The target is dihydrofolate reductase from Holdemania.

Target sequence: MEITMIAALDEVGGLGKAGRMPWHCPADLRQFQAYTMGKPLLMGRKTAEPLRRRLLGRQLIIQSRTMKDPDFPVVRTVNEALAWMAARPEFDELVIGGGGEIYALWLPYAAHLRISRIAGRFDCDTFFPKWDPQEWICRKQSEEDGFLLEEWDRTKL

Starting binder sequence: SEEERRREVERMFEKLEKKLERGEPKDDEERREIQSALDLAAFYVALAGSHEAARQELDPFVQ

All structures and binding effects here are computed predictions, not experimental measurements.

The first round swaps the binder's aspartate 39 to threonine. On helix 2, the aspartate forms a salt bridge with target Arg58 and hydrogen-bonds to Gln33 and the Leu56 backbone. The swap is expected to hurt. Threonine merely rests against target Gln33, so the lost polar bonds are the likely cost. The starting design stays as the template, the best so far.

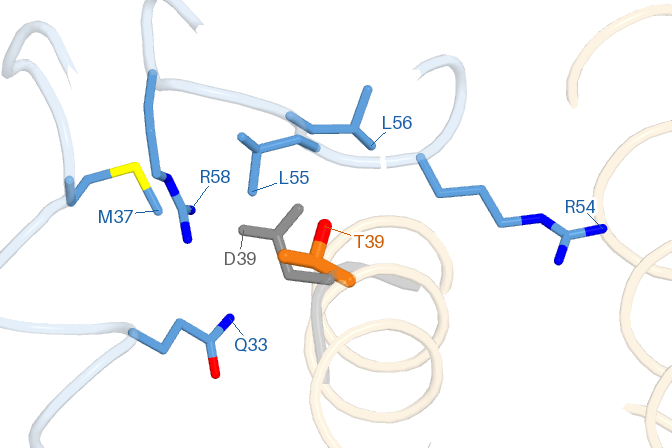
Aspartate 39 to threonine near target Gln33 and Arg58, with the old side chain gray, the new one orange and target residues blue. Here and below, any dashes link polar atoms that lie close in one sampled model; a bond that most other predictions lack is treated as absent in the text.

Round two changes alanine 48 to tyrosine at the end of helix 2, where alanine only grazes target Arg20 and Met21. Predicted to bind better, this design becomes the template. The ring lies against target Met21, Trp23, His24 and Leu29, and the residue hydrogen-bonds to the Cys25 backbone, apparently filling an underused site.

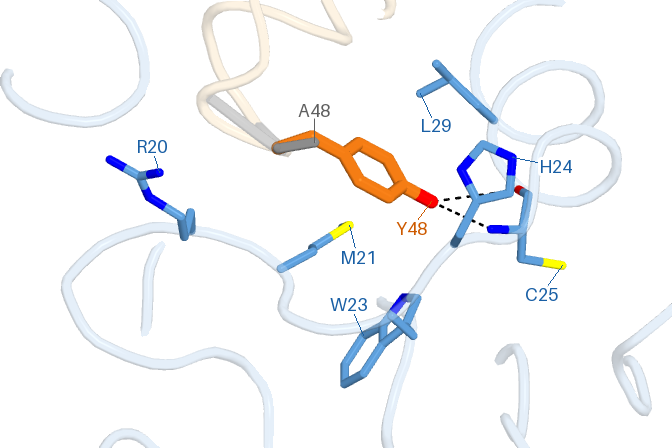
Alanine 48 to tyrosine among target Met21, Trp23, His24 and Cys25.

Round three swaps glutamate 10 to glutamine, phenylalanine 13 to tryptophan and alanine 42 to tryptophan. All three originals meet target Arg54, the glutamate through a salt bridge from helix 1. The variant is predicted to bind far worse. No reliable complex emerges, though lost charge and crowding around that arginine are plausible causes.

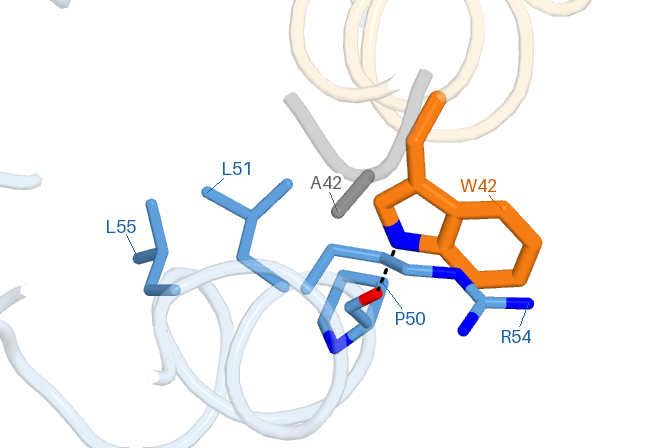
Alanine 42 to tryptophan beside target Leu51 and Arg54.

Next come aspartate 39 to leucine, leucine 47 to isoleucine and glycine 49 to aspartate. Binder Asp39 pairs with target Arg58, the leucine touches target Met21 and Phe32, and the loop glycine brushes target Arg20. Together these are expected to hurt badly. The binder cannot be placed with confidence, so blaming the missing salt bridge is only a guess.

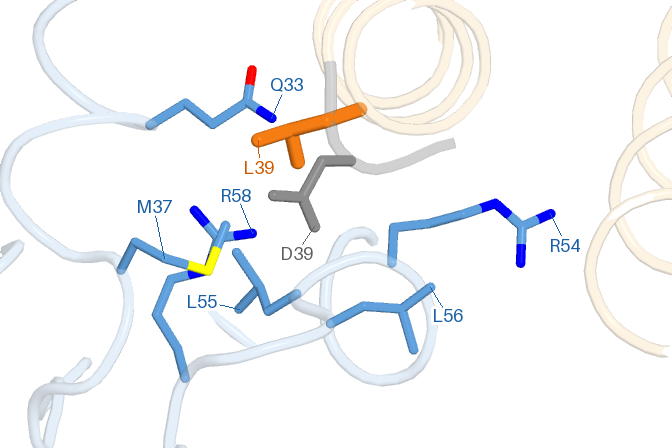
Aspartate 39 to leucine near target Gln33, Leu56 and Arg58.

Round five combines leucine 20 to alanine, leucine 38 to serine, leucine 40 to glutamine and phenylalanine 43 to tryptophan. The first two sit by target Leu56, the third against Leu29, Arg30 and Gln33, and the phenylalanine in a patch including Phe32, Leu51 and Leu55. Much weaker binding is predicted. The arrangement is uncertain, but trading away leucines while enlarging a central ring could spoil the hydrophobic fit.

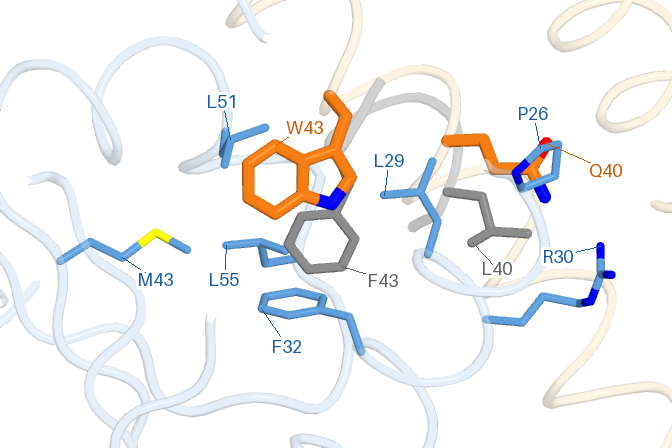
Phenylalanine 43 to tryptophan and leucine 40 to glutamine near target Leu29, Arg30 and Phe32.

Round six tries aspartate 39 to threonine, phenylalanine 43 to leucine and tyrosine 48 to threonine. These engage, respectively, the target's Arg58, its hydrophobic patch and its Met21 to Cys25 loop. The design is predicted to bind far more weakly. The salt bridge disappears, the leucine reaches only target Phe32 and Leu51, and binder Thr48 meets only target Arg20 and Met21. Thinning several anchors at once probably explains it.

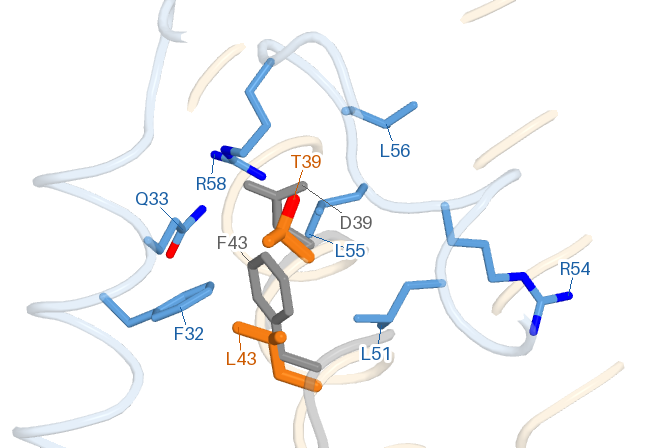
Phenylalanine 43 to leucine and aspartate 39 to threonine near target Phe32, Leu51 and Arg58.

Round seven swaps serine 36 to threonine, phenylalanine 43 to leucine and leucine 47 to methionine. The serine hydrogen-bonds to target Gln33, the phenylalanine fills the hydrophobic patch, and binder Leu47 bonds backbone to backbone with target Met21. The set is expected to help and joins the template. Threonine leans on target Gln33, leucine covers Leu29, Phe32, Leu51 and Leu55, and methionine keeps the backbone bond. The patch seems not to need an aromatic ring, but the contacts do not explain the gain.

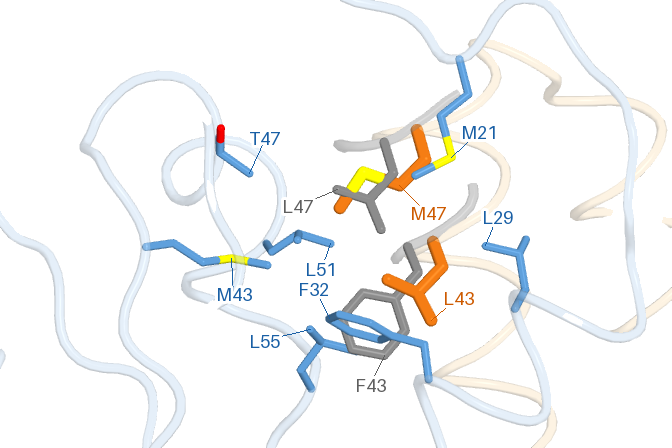
Phenylalanine 43 to leucine and leucine 47 to methionine among target Met21, Phe32 and Leu51.

Round eight repeats aspartate 39 to threonine alone, the aspartate now contacting target Gln33, Leu55 and Arg58. Again the variant is predicted to bind worse. Threonine hydrogen-bonds to the backbone of target Arg54 and Leu56, which apparently does not repay the lost charge pair.

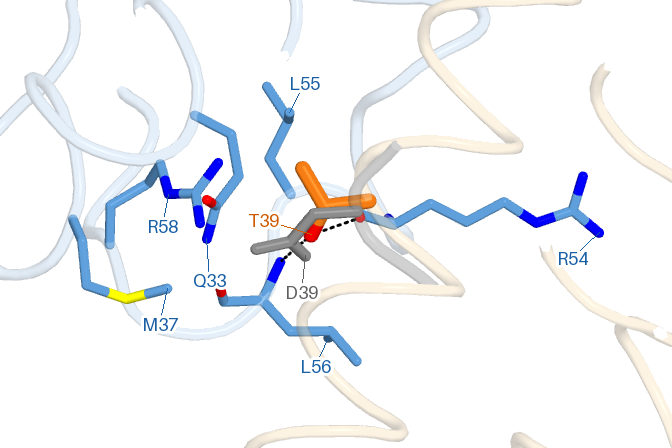
Aspartate 39 to threonine beside target Arg54, Leu56 and Arg58.

Round nine brings glutamate 10 to arginine, threonine 36 to glutamine, aspartate 39 to isoleucine and alanine 42 to glutamate. The glutamate and alanine meet target Arg54, the threonine Gln33 and the aspartate Arg58. This is expected to hurt severely. With no trustworthy model of the complex, one can only suspect the removal of acids paired with those arginines.

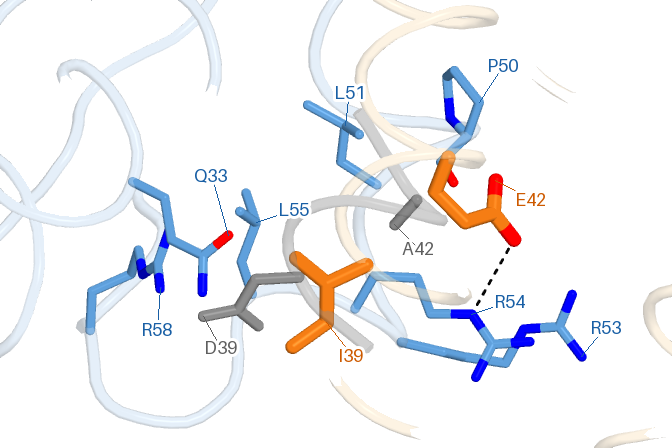
Aspartate 39 to isoleucine and alanine 42 to glutamate near target Arg54 and Arg58.

Round ten swaps phenylalanine 13 to tryptophan, glutamine 35 to histidine, alanine 42 to methionine and alanine 46 to leucine. Binder Phe13 and Ala42 touch target Arg54, Gln35 skims target Leu56, and Ala46 sits on target Pro50 and Leu51. The prediction is far weaker binding. The new leucine meets target Thr47 instead, methionine spreads onto Leu51 and Leu55, and binder Glu10 loses its salt bridge. The added bulk may shift the helices.

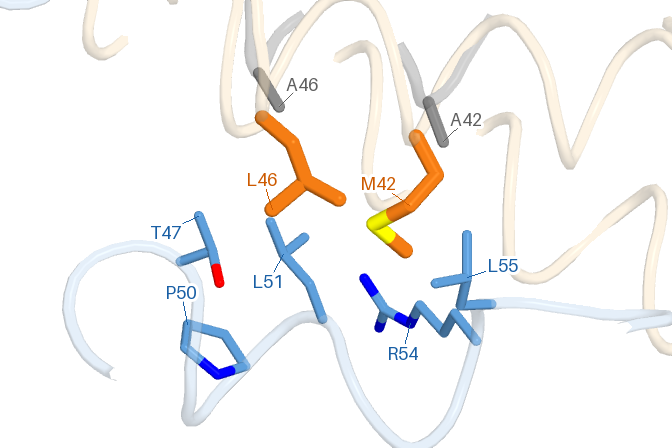
Alanine 46 to leucine and alanine 42 to methionine near target Thr47, Leu51 and Arg54.

In round eleven the swaps are phenylalanine 13 to tryptophan, threonine 36 to histidine, alanine 42 to isoleucine and methionine 47 to tyrosine. The phenylalanine and alanine contact target Arg54, the threonine Gln33 and the methionine Met21. This design is predicted to bind much worse. Histidine scarcely reaches the target, while isoleucine and tyrosine both touch target Leu51 and binder Leu43 loses it, suggesting that larger neighbors displace the central leucine.

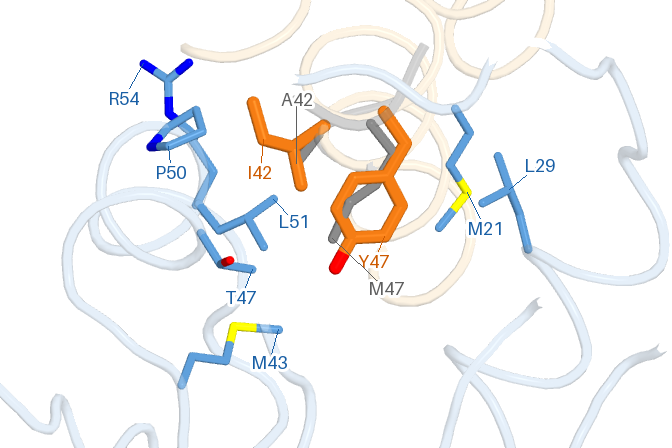
Methionine 47 to tyrosine and alanine 42 to isoleucine near target Met21, Leu51 and Arg54.

Round twelve changes leucine 38 to isoleucine, aspartate 39 to threonine and alanine 46 to glutamate. The leucine has no lasting contact, the aspartate pairs with target Arg58, and the alanine touches Pro50 and Leu51. Predicted binding is essentially unchanged. Isoleucine reaches target Arg54 and Leu56, threonine bonds to their backbone, and glutamate keeps alanine's partners. Since the threonine alone is expected to hurt, its companions probably compensate. The template stands.

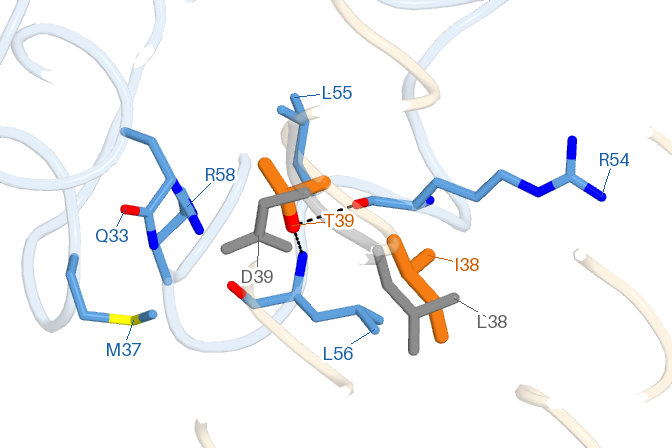
Aspartate 39 to threonine and leucine 38 to isoleucine near target Arg54, Leu56 and Arg58.

Round thirteen takes glutamate 10 to arginine, threonine 36 to isoleucine, leucine 40 to alanine and tyrosine 48 to arginine. Their target partners include Arg54, Gln33, Leu29 and the Met21 loop, respectively. The combination is expected to hurt greatly. Binder Arg10 finds no stable partner, Ala40 hardly reaches the target, and Arg48 holds only target Met21 and His24. Charge repulsion and lost packing may both contribute.

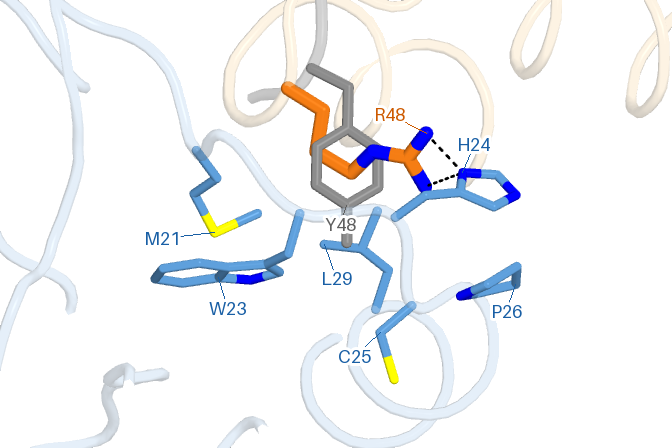
Tyrosine 48 to arginine beside target Met21, Trp23 and His24.

Round fourteen swaps glutamate 10 to methionine, aspartate 39 to glycine and tyrosine 48 to phenylalanine. The originals bond to target Arg54, Arg58 and the Cys25 backbone. The variant is predicted to bind far more weakly. Its placement is unresolved, but each swap deletes a polar group, and glycine may also loosen the helix.

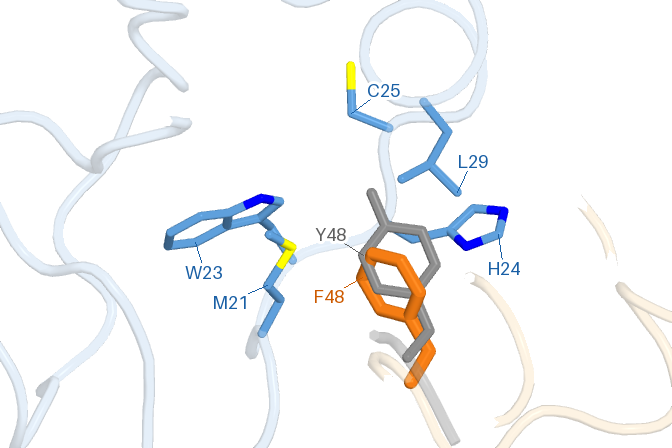
Tyrosine 48 to phenylalanine near target Trp23, Cys25 and Leu29.

Round fifteen makes leucine 43 to phenylalanine, tyrosine 44 to alanine, methionine 47 to leucine and tyrosine 48 to alanine. The first two residues share target Leu29, and the others engage the Met21 loop. Weaker binding is predicted. Phenylalanine and leucine keep broadly similar contacts, whereas both alanines only skim the surface, making the missing tyrosine rings the likelier cause.

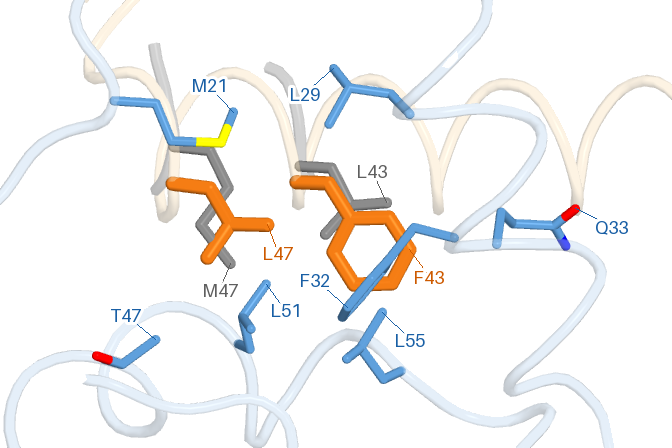
Leucine 43 to phenylalanine and methionine 47 to leucine among target Met21, Phe32 and Leu55.

Round sixteen combines leucine 38 to isoleucine, tyrosine 44 to histidine, alanine 46 to glutamate and serine 50 to asparagine. The tyrosine touches target Leu29 and the alanine Pro50 and Leu51, while the others lack steady partners. The design is predicted to bind more tightly and becomes the template. Isoleucine gains target Arg54, histidine adds Pro26, glutamate retains alanine's contacts and asparagine brushes His24. Broader packing at the edges may be responsible, though no single swap can be credited.

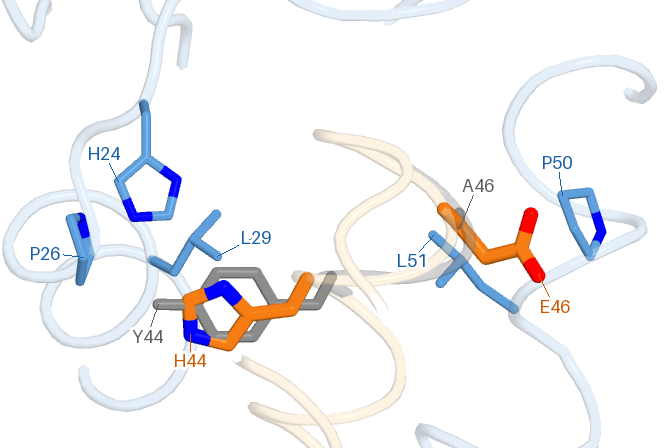
Alanine 46 to glutamate and tyrosine 44 to histidine near target Pro26, Leu29, Pro50 and Leu51.

Round seventeen swaps glutamate 10 to aspartate, aspartate 39 to phenylalanine, glutamate 46 to tyrosine and tyrosine 48 to asparagine. These meet target Arg54, Arg58, Pro50 and the Met21 loop, respectively. The set is expected to hurt heavily. Binder Asp10 falls short of target Arg54, Phe39 touches target Arg58 without pairing its charge, and Asn48 bonds to the loop backbone without the ring's packing. Those losses probably outweigh the new tyrosine's hydrogen bond to target Arg54.

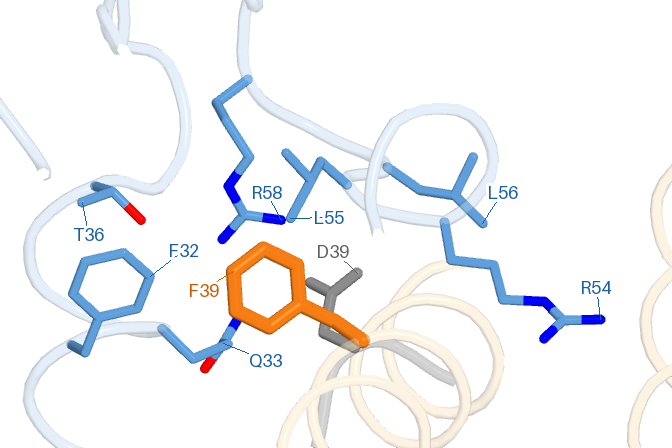
Aspartate 39 to phenylalanine among target Phe32, Gln33, Leu55 and Arg58.

The best design comes from round sixteen and is predicted to bind far better than the start. It carries forward Thr36, Ile38, Leu43, His44, Glu46, Met47, Tyr48 and Asn50.

Final binder sequence: SEEERRREVERMFEKLEKKLERGEPKDDEERREIQTAIDLAALHVEMYGNHEAARQELDPFVQ

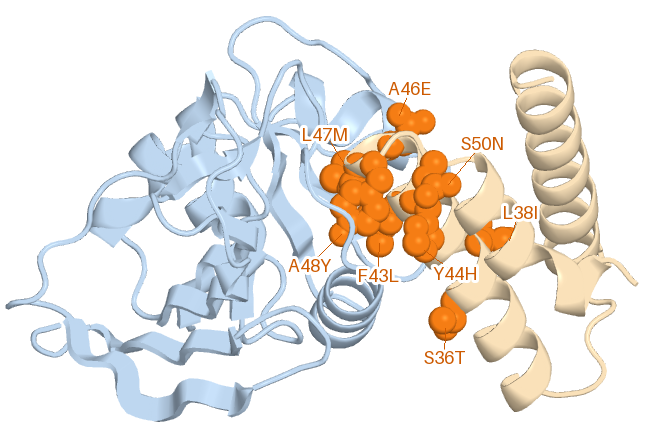
The final complex, with the target pale blue, the binder pale orange and side chains that differ from the start as orange spheres.

The predictions favor a binder helix with a hydrophobic middle and anchors on either side. Tyrosine at binder position 48, covering the target's Met21 to Cys25 loop, is the only gain shown in isolation. Aspartate at 39, paired with target Arg58, is preferred to threonine, although other swaps can offset that change. Between them, binder Leu40, Leu43 and Met47 supply medium-sized nonpolar side chains for target Met21, Leu29, Phe32, Leu51 and Leu55.

Around target Arg54, the favored design places acidic Glu10 and Glu17, nonpolar Phe13 and Ile38, and a small Ala42. Binder Thr36, His44 and Glu46 suit the edges, though they are supported only in combination. Also on the evidence of combined swaps, the predictions disfavor replacing the glutamate at 10, adding bulk at 13 and 42 together, putting large hydrophobic or aromatic residues at 46, and giving up Leu40 or Tyr48.